User: The target is a CR-type domain-containing protein from Planctomycetota, and the binder is a nanobody. Their starting sequences follow.

Target: MRPMNPRVKELQTVEVPCAFCGGKGRDAFGVMSWLSTCYVCFGRKEVSVVEPFKECRYCKGTGIEPKNGRVSCIVCKGYGVVHVEKQSTECPTCKGTAVNQGPASYCWPCHGKGEVPRG

Nanobody: QVQLVESGGGLVQAGGSLRLSCAASGYGFYIYVMGWFRQAPGKEREGVAAMNWDNGRTLYADSVKGRFTISRDKGKNTVYLQMDSLKPEDTATYYCAALIYLEDGGLKEQWGQGTQVTVSS

This is the structural model for those sequences.
């Protein structure tokens, strides 16, 4: 039997295209002189995400940091999507926008997801 | 600024093992990637292994797959290279490298000073 853990504790994951490199697997932004592959997926072109998930609202699904167009999004880590809890509701602080004013630009109370677990 | 400090190099017999460490010291920075390079006398520097800091994905040179393992301790800002089944052709100076973002200085490639690994037959 492949899994060692009880089924309720197993992570349900799927592969999705790596948003940061656009699924190409290459260092599209030239950020590293010593590595020609995408540093998010390392050439695999896909990333594993935990279900349920939704498009990252902070970077709008691009996987690219809005404050710096050459590095991976700090919220989704370059994946373009984020895991959300099955029982979640709109973040009251940012009202679902995932952003606020401040140095980080993403909404800290919801960690940039736009949703919080239902209390 | 950020400094990368390697340690763990040395002399070992073929078939033996060594573990290299590289610690990033400082504050006010993000690490995006850390990795290891090596350069033998008379040869070009080559990539050995790299790790995405946040998601833990790894990349290895074909010549070291199955023998070397890169790992990290995020709390110590430290990357490791466990080198098993060492061969004389692994003899080189090993360098740590990182892609970092300085909160007040922007994106930077940082390199360590290197540590010597010598594998005798």
């Amino acid at each position: 039997m492949r899994p060692m853990n009880p089924r309720v504790k197993e992570l349900q994951t799927v592969e999705v295209p790596c948003a940061f490199c656009g699924g190409k697997g290459r260092d599209a932004f030239g950020v590293m002189s010593w590595l020609s592959t995408c540093y998010v997926c390392f050439g695999r072109k896909e990333v594993s995400v935990v279900e349920p998930f939704k498009e990252c609202r902070y970077c709008k699904g691009t996987g690219i940091e809005p404050k710096n167009g050459r590095v991976s999004c700090i919220v989704c880590k370059g994946y373009g999507v984020v895991h959300v809890e099955k029982q979640s509701t709109e973040c009251p602080t940012c009202k679902g926008t995932a952003v606020n004013q401040g140095p980080a630009s993403y909404c800290w109370p919801c960690h940039g997801k736009g949703e919080v677990p239902r209390g | 600024q950020v400094q990368l400090v390697e340690s763990g190099g040395g002399l070992v017999q073929a078939g033996g093992s060594l573990r290299l460490s590289c610690a990033a010291s400082g504050y006010g920075f993000y690490i995006y990637v850390m990795g290891w390079f090596r350069q033998a006398p008379g040869k070009e520097r080559e990539g050995v292994a790299a790790m995405n800091w946040d998601n833990g994905r790894t990349l290895y040179a074909d010549s070291v797959k199955g023998r070397f393992t890169i790992s990290r301790d995020k709390g110590k800002n430290t990357v490791y290279l466990q080198m098993d089944s060492l061969k004389p052709e692994d003899t080189a100076t090993y360098y740590c490298a990182a892609l970092i973002y300085l909160e007040d200085g922007g994106l930077k490639e940082q390199w360590g000073q290197g540590t010597q690994v010598t594998v005798s037959s």

Where do they meet?

Advisor: The nanobody covers mainly two loop regions of the target, Val31 to Arg44 and Glu65 to Tyr79. Numbering runs sequentially along each chain, without an antibody scheme. Every structure and effect here comes from a computer prediction of the interface, not from measurement.

User: What does aspartate in place of the nanobody's Asn55 do?

Advisor: The mutant is predicted to bind more weakly. Asn55, in CDR2, hydrogen-bonds to the target's Tyr79 and Val40 backbone. With aspartate, no reliable binding arrangement emerges, so the new contacts are unknown. The starting sequence remains the working design, the one each step builds on.

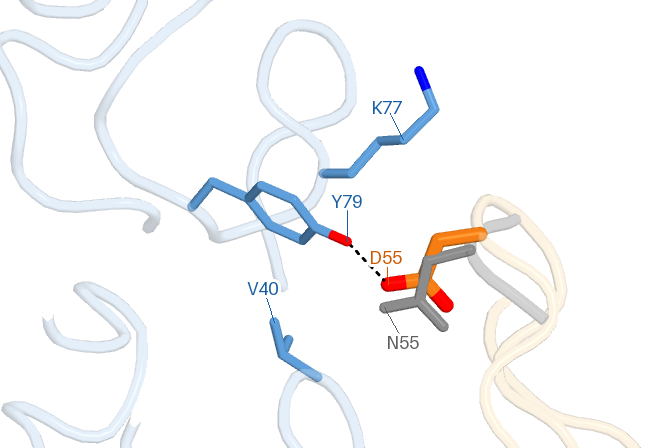
Aspartate in place of Asn55 near target Val40, Lys77 and Tyr79, with the old side chain gray, the new one orange and target residues blue. In every panel, a dashed line is a polar contact in that particular model; only those that persist from model to model count as bonds in the text.

User: And tyrosine in place of Phe29?

Advisor: Predicted binding is essentially unchanged. Neither ring at this CDR1 position makes lasting contact with the target, so the added hydroxyl has no evident partner. Phe29 stays.

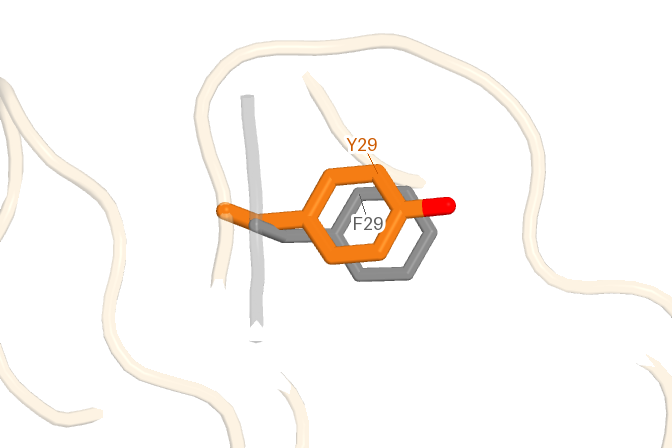
Tyrosine in place of Phe29, with no target residue near enough to draw.

User: What about leucine in place of Tyr32?

Advisor: Predicted affinity is higher, and Leu32 enters the working design. Both side chains at this CDR1 position rest against the target's Tyr39 and Val71. The smaller leucine may let neighboring loops settle closer: the nanobody's Tyr101 now reaches target Glu65 and Val71, and its Arg57 bonds to the target's Glu46 backbone, although Ala50 leaves target Phe42.

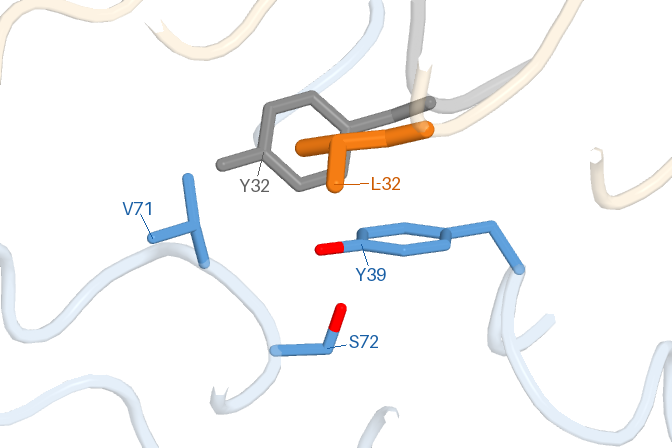
Leucine in place of Tyr32, with target Tyr39, Val71 and Ser72.

User: How does aspartate in place of Asn52 fare?

Advisor: It is predicted to diminish binding, so Asn52 stays. Both residues touch the target's Phe42, but only asparagine hydrogen-bonds to the target's Tyr39 backbone. Its amide can donate a hydrogen to a carbonyl, which a carboxylate cannot, and that probably matters here. Nearby in CDR2, Asn55 also loses its bond to the target's Val40 backbone.

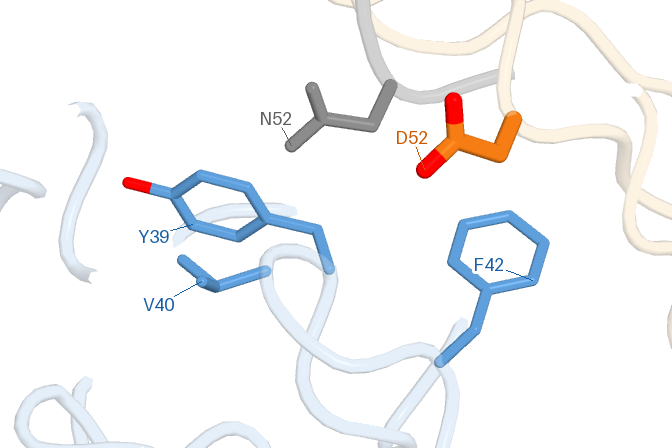
Aspartate in place of Asn52, with target Tyr39, Val40 and Phe42.

User: And aspartate in place of Asn55, now with Leu32 present?

Advisor: Predicted binding is again reduced, and the mutation is dropped. Aspartate keeps the hydrogen bond to target Tyr79 but loses the one to the Val40 backbone, while the nanobody's Arg57 lets go of target Glu46. A negative charge beside a backbone carbonyl may be the difficulty.

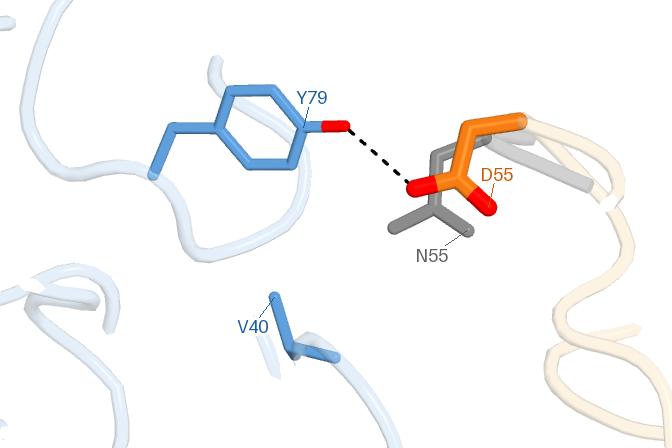
Aspartate in place of Asn55, with target Val40 and Tyr79.

User: What happens with tryptophan in place of Leu59?

Advisor: This version is predicted to bind more tightly and becomes the working design. Leucine, at the end of CDR2, touches only the target's Phe42, whereas the broad indole ring also spans Leu35 and Thr37, plausibly covering more nonpolar surface. The nanobody's Ala50 regains target Phe42, and its framework Arg45 now bonds to target Ser33 and lies against Trp34.

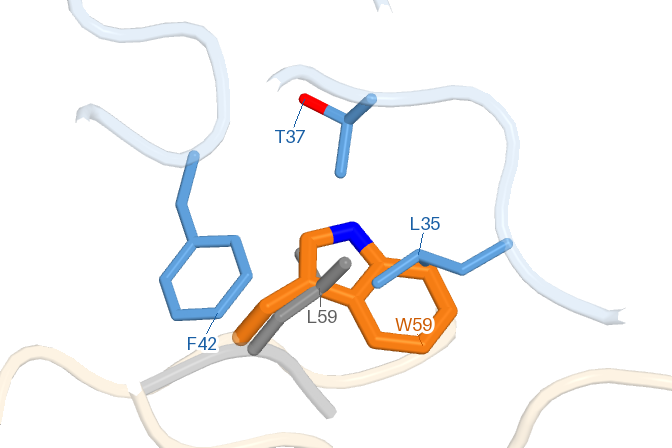
Tryptophan in place of Leu59, with target Leu35, Thr37 and Phe42.

User: And threonine in place of Trp59?

Advisor: Predicted affinity is lower, so Trp59 is kept. Threonine reaches the target's Phe42 but neither Leu35 nor Thr37, and the contacts just gained by the nanobody's Arg45 and Ala50 vanish. Taken with leucine, this suggests the patch favors a large side chain.

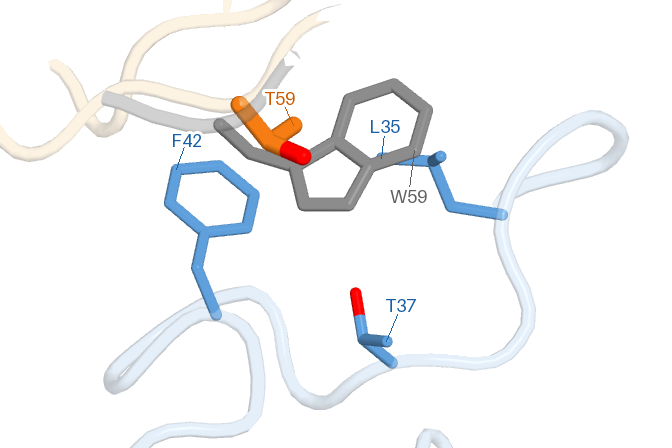
Threonine in place of Trp59, with target Leu35, Thr37 and Phe42.

User: What about leucine in place of Glu109?

Advisor: The prediction is for weaker binding, and Glu109 stays. This CDR3 glutamate lies against the target's Met32 and hydrogen-bonds to Trp34 and to both the backbone and side chain of Ser33. Leucine cannot accept those bonds and merely touches Trp34. The nanobody's Arg45 also loses its hold on that target loop.

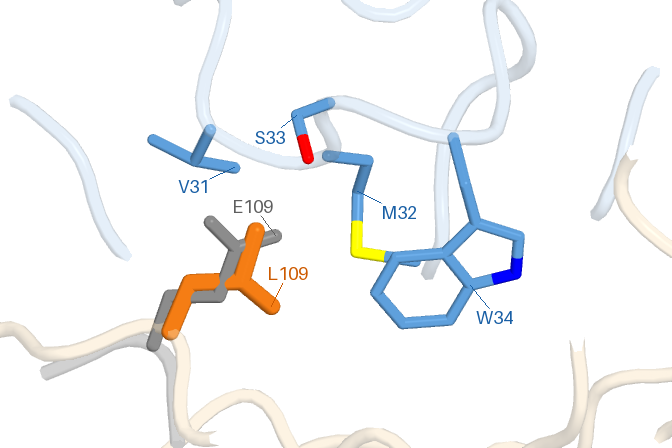
Leucine in place of Glu109, with target Val31, Met32, Ser33 and Trp34.

User: Does valine in place of Asp104 matter?

Advisor: Predicted affinity is about the same, so Asp104 remains. This CDR3 aspartate only grazes the target's Lys67, and valine makes no consistent contact. The nanobody's Gly105 loses a backbone hydrogen bond to target Asn68, apparently at little cost.

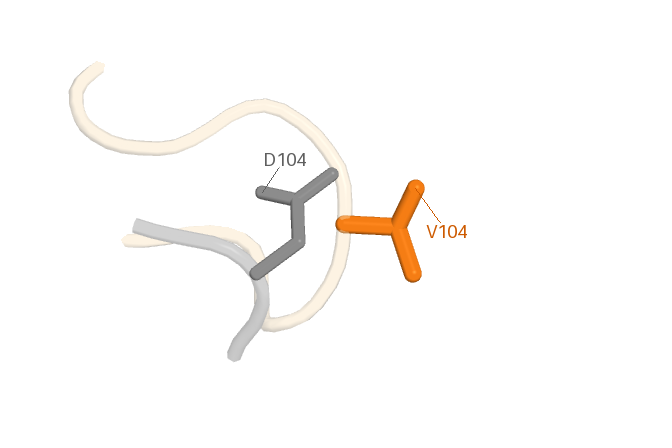
Valine in place of Asp104, with the old binder overlaid on the new pose and no target residue near enough to draw.

User: What does glycine in place of Glu109 do?

Advisor: It is predicted to bind far more weakly and is not carried forward. Without a side chain, the position loses its contacts with target Met32, Ser33 and Trp34, and the nanobody's Arg45 disengages too. Leucine at least touched Trp34, which may explain its smaller penalty.

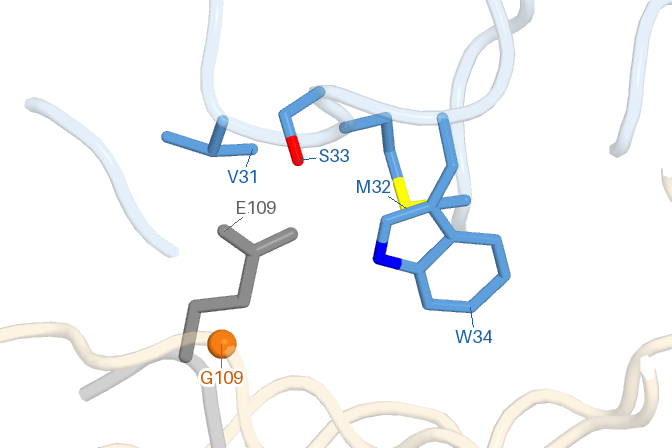
Glycine in place of Glu109, with target Val31, Met32, Ser33 and Trp34.

User: And arginine in place of Tyr30?

Advisor: Predicted binding is improved, and Arg30 joins the working design. By this step the CDR1 tyrosine only brushes the target's Tyr106. Arginine lies along target Ile74 and hydrogen-bonds to the Ser72 backbone, a good use of its long stem and donor-rich tip. That seems to outweigh losing the salt bridge from Asp54 to target Lys77 and the hydrogen bond from Asn55 to target Tyr79.

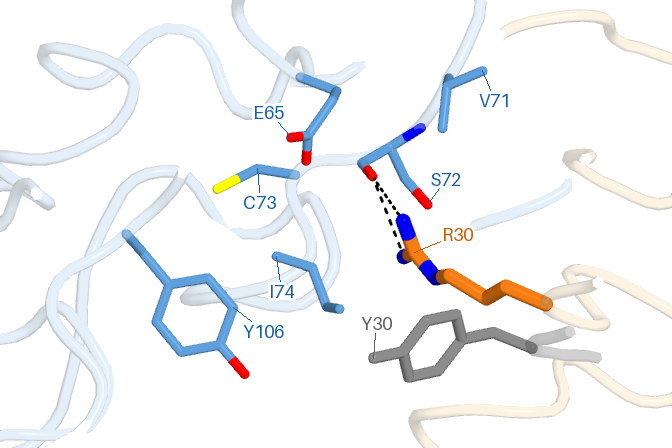
Arginine in place of Tyr30, with target Glu65, Val71, Ser72, Cys73, Ile74 and Tyr106.

User: With Arg30 present, what about leucine in place of Glu109?

Advisor: Once more, predicted affinity is lower, and glutamate is retained. Leucine trades the hydrogen bonds to target Ser33 and Trp34 for simple contact with Trp34, and the nanobody's Arg45 loses its bond to Ser33. The same result in two backgrounds suggests that this spot needs a hydrogen-bond acceptor.

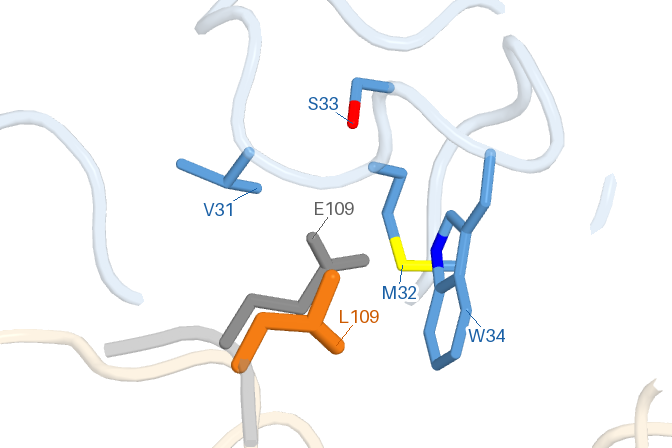
Leucine in place of Glu109 in the Arg30 design, with target Val31, Met32, Ser33 and Trp34.

User: How about glutamine in place of Leu99?

Advisor: Predicted binding is reduced, so Leu99 stays. This CDR3 leucine nestles against the target's Val31 and Tyr39. Glutamine instead touches target Trp34 and bonds to Ser33, while the nanobody's Arg45 loses its own bond to that serine. The new polar contact apparently fails to repay the lost hydrophobic ones.

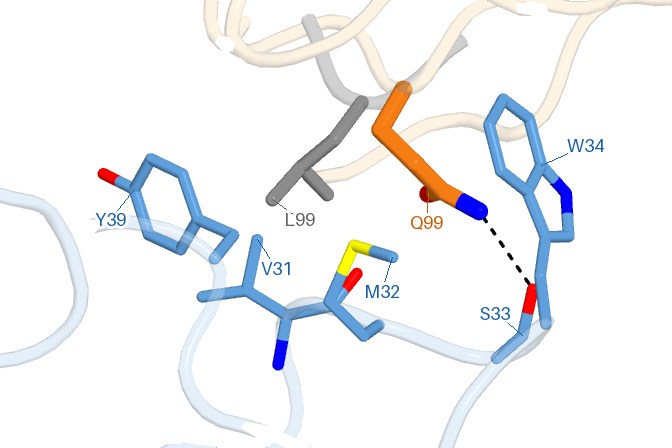
Glutamine in place of Leu99, with target Val31, Met32, Ser33, Trp34 and Tyr39.

User: And phenylalanine in place of Leu99?

Advisor: This too is predicted to diminish binding, and it is set aside. The ring keeps target Val31 and Tyr39 and adds Met32, but the nanobody's Leu107 loses Val31 and its Glu109 loses Met32. The extra bulk may crowd those neighbors, so size seems to matter along with hydrophobicity.

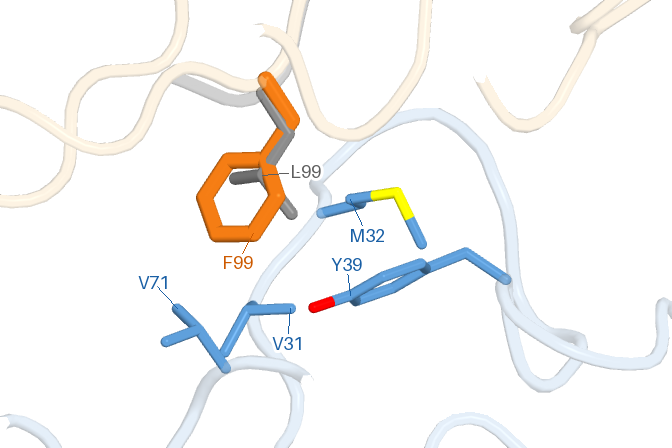
Phenylalanine in place of Leu99, with target Val31, Met32, Tyr39 and Val71.

User: What does asparagine in place of Gly105 change?

Advisor: Predicted binding barely moves, and Gly105 is kept. This CDR3 position bonds to target Asn68 through its backbone, which either residue can do. Asparagine adds contact with target Lys67, and the nanobody's Tyr101 picks up Glu65, without evident benefit.

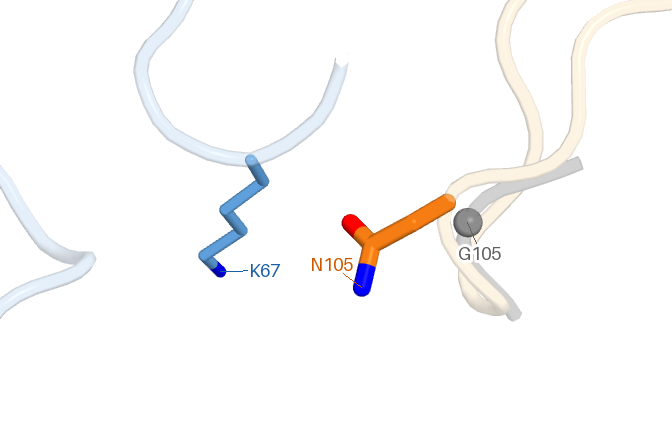
Asparagine in place of Gly105, with target Lys67.

User: And valine in place of Asn55?

Advisor: Predicted affinity is roughly level, so Asn55 stays. Valine gives up the bond to the target's Val40 backbone and the contact with Tyr79, leaning on Lys77 instead. That bond therefore looks replaceable, and aspartate's penalty more likely comes from its charge.

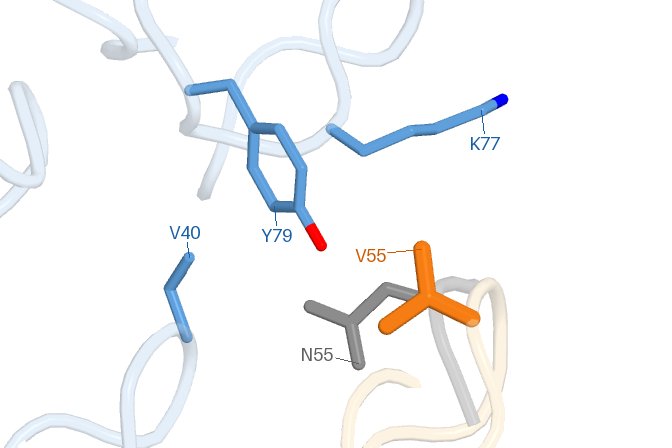
Valine in place of Asn55, with target Val40, Lys77 and Tyr79.

User: What about valine in place of Gly35?

Advisor: The mutant is predicted to bind more weakly, and glycine remains. Gly35, at the end of CDR1, hardly meets the target's Trp34, whereas valine presses against it. The nanobody's Leu99 gains contacts, but Val33, Arg45 and Ala50 lose theirs with target Met32, Ser33 and Trp34, respectively. Glycine probably leaves room for the tryptophan to seat itself.

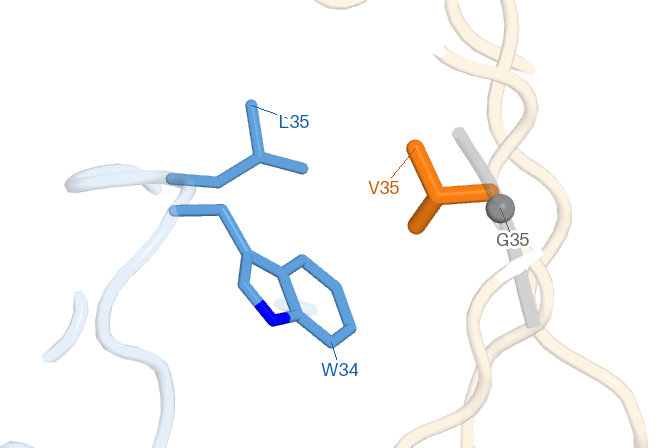
Valine in place of Gly35, with target Trp34 and Leu35.

User: And glycine in place of Arg30?

Advisor: Predicted affinity drops, so Arg30 is retained. Glycine reaches neither the target's Ser72 backbone nor Ile74, and the nanobody's Asn55 and Tyr101 also lose contacts. This supports the idea that arginine contributes through its own interactions, beyond simply displacing tyrosine.

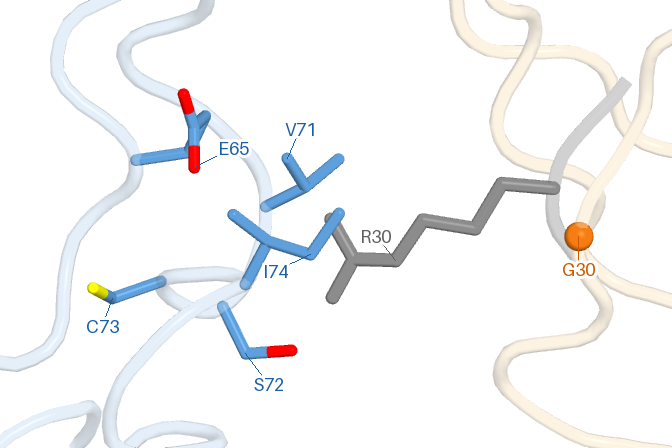
Glycine in place of Arg30, with target Glu65, Val71, Ser72, Cys73 and Ile74.

User: Which design comes out best?

Advisor: The one carrying Arg30, Leu32 and Trp59. It is predicted to bind far more tightly than the start, and its interface is modelled with confidence.

Final nanobody: QVQLVESGGGLVQAGGSLRLSCAASGYGFRILVMGWFRQAPGKEREGVAAMNWDNGRTWYADSVKGRFTISRDKGKNTVYLQMDSLKPEDTATYYCAALIYLEDGGLKEQWGQGTQVTVSS

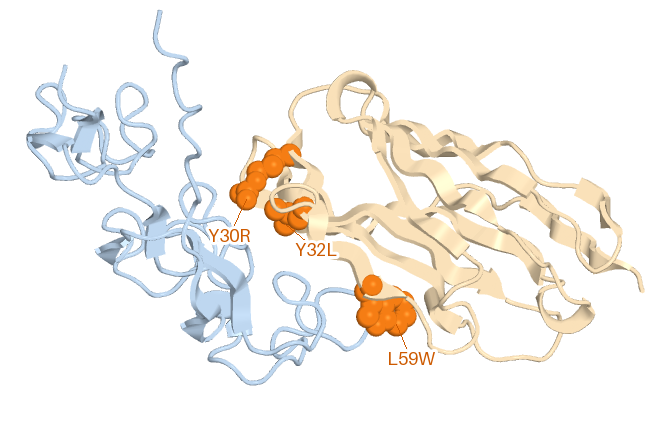
The final complex, with the target pale blue, the nanobody pale orange and side chains that differ from the start as orange spheres.

User: So what does this target want from a binder?

Advisor: The predictions favor close nonpolar fits secured by a few well-placed hydrogen bonds. On the nanobody, that means an acceptor, Glu109, for target Ser33 and Trp34, and donors, Asn52 and Arg30, for the target's Tyr39 and Ser72 backbones. Medium-sized leucines at 32 and 99 suit the target surface formed by Val31, Tyr39 and Val71, while a large aromatic at 59 covers target Leu35 and Phe42. Gly35 appears to leave space for target Trp34, which the nanobody's Phe37, Arg45, Ala50 and Ala97 surround.

The predictions argue against aspartate at nanobody positions 52 and 55, added bulk at 35, a polar or larger side chain at 99, shrinking 30 or 59, and above all removing the side chain at 109. Positions 29, 104 and 105 tolerate the mutations tried but gain nothing from them.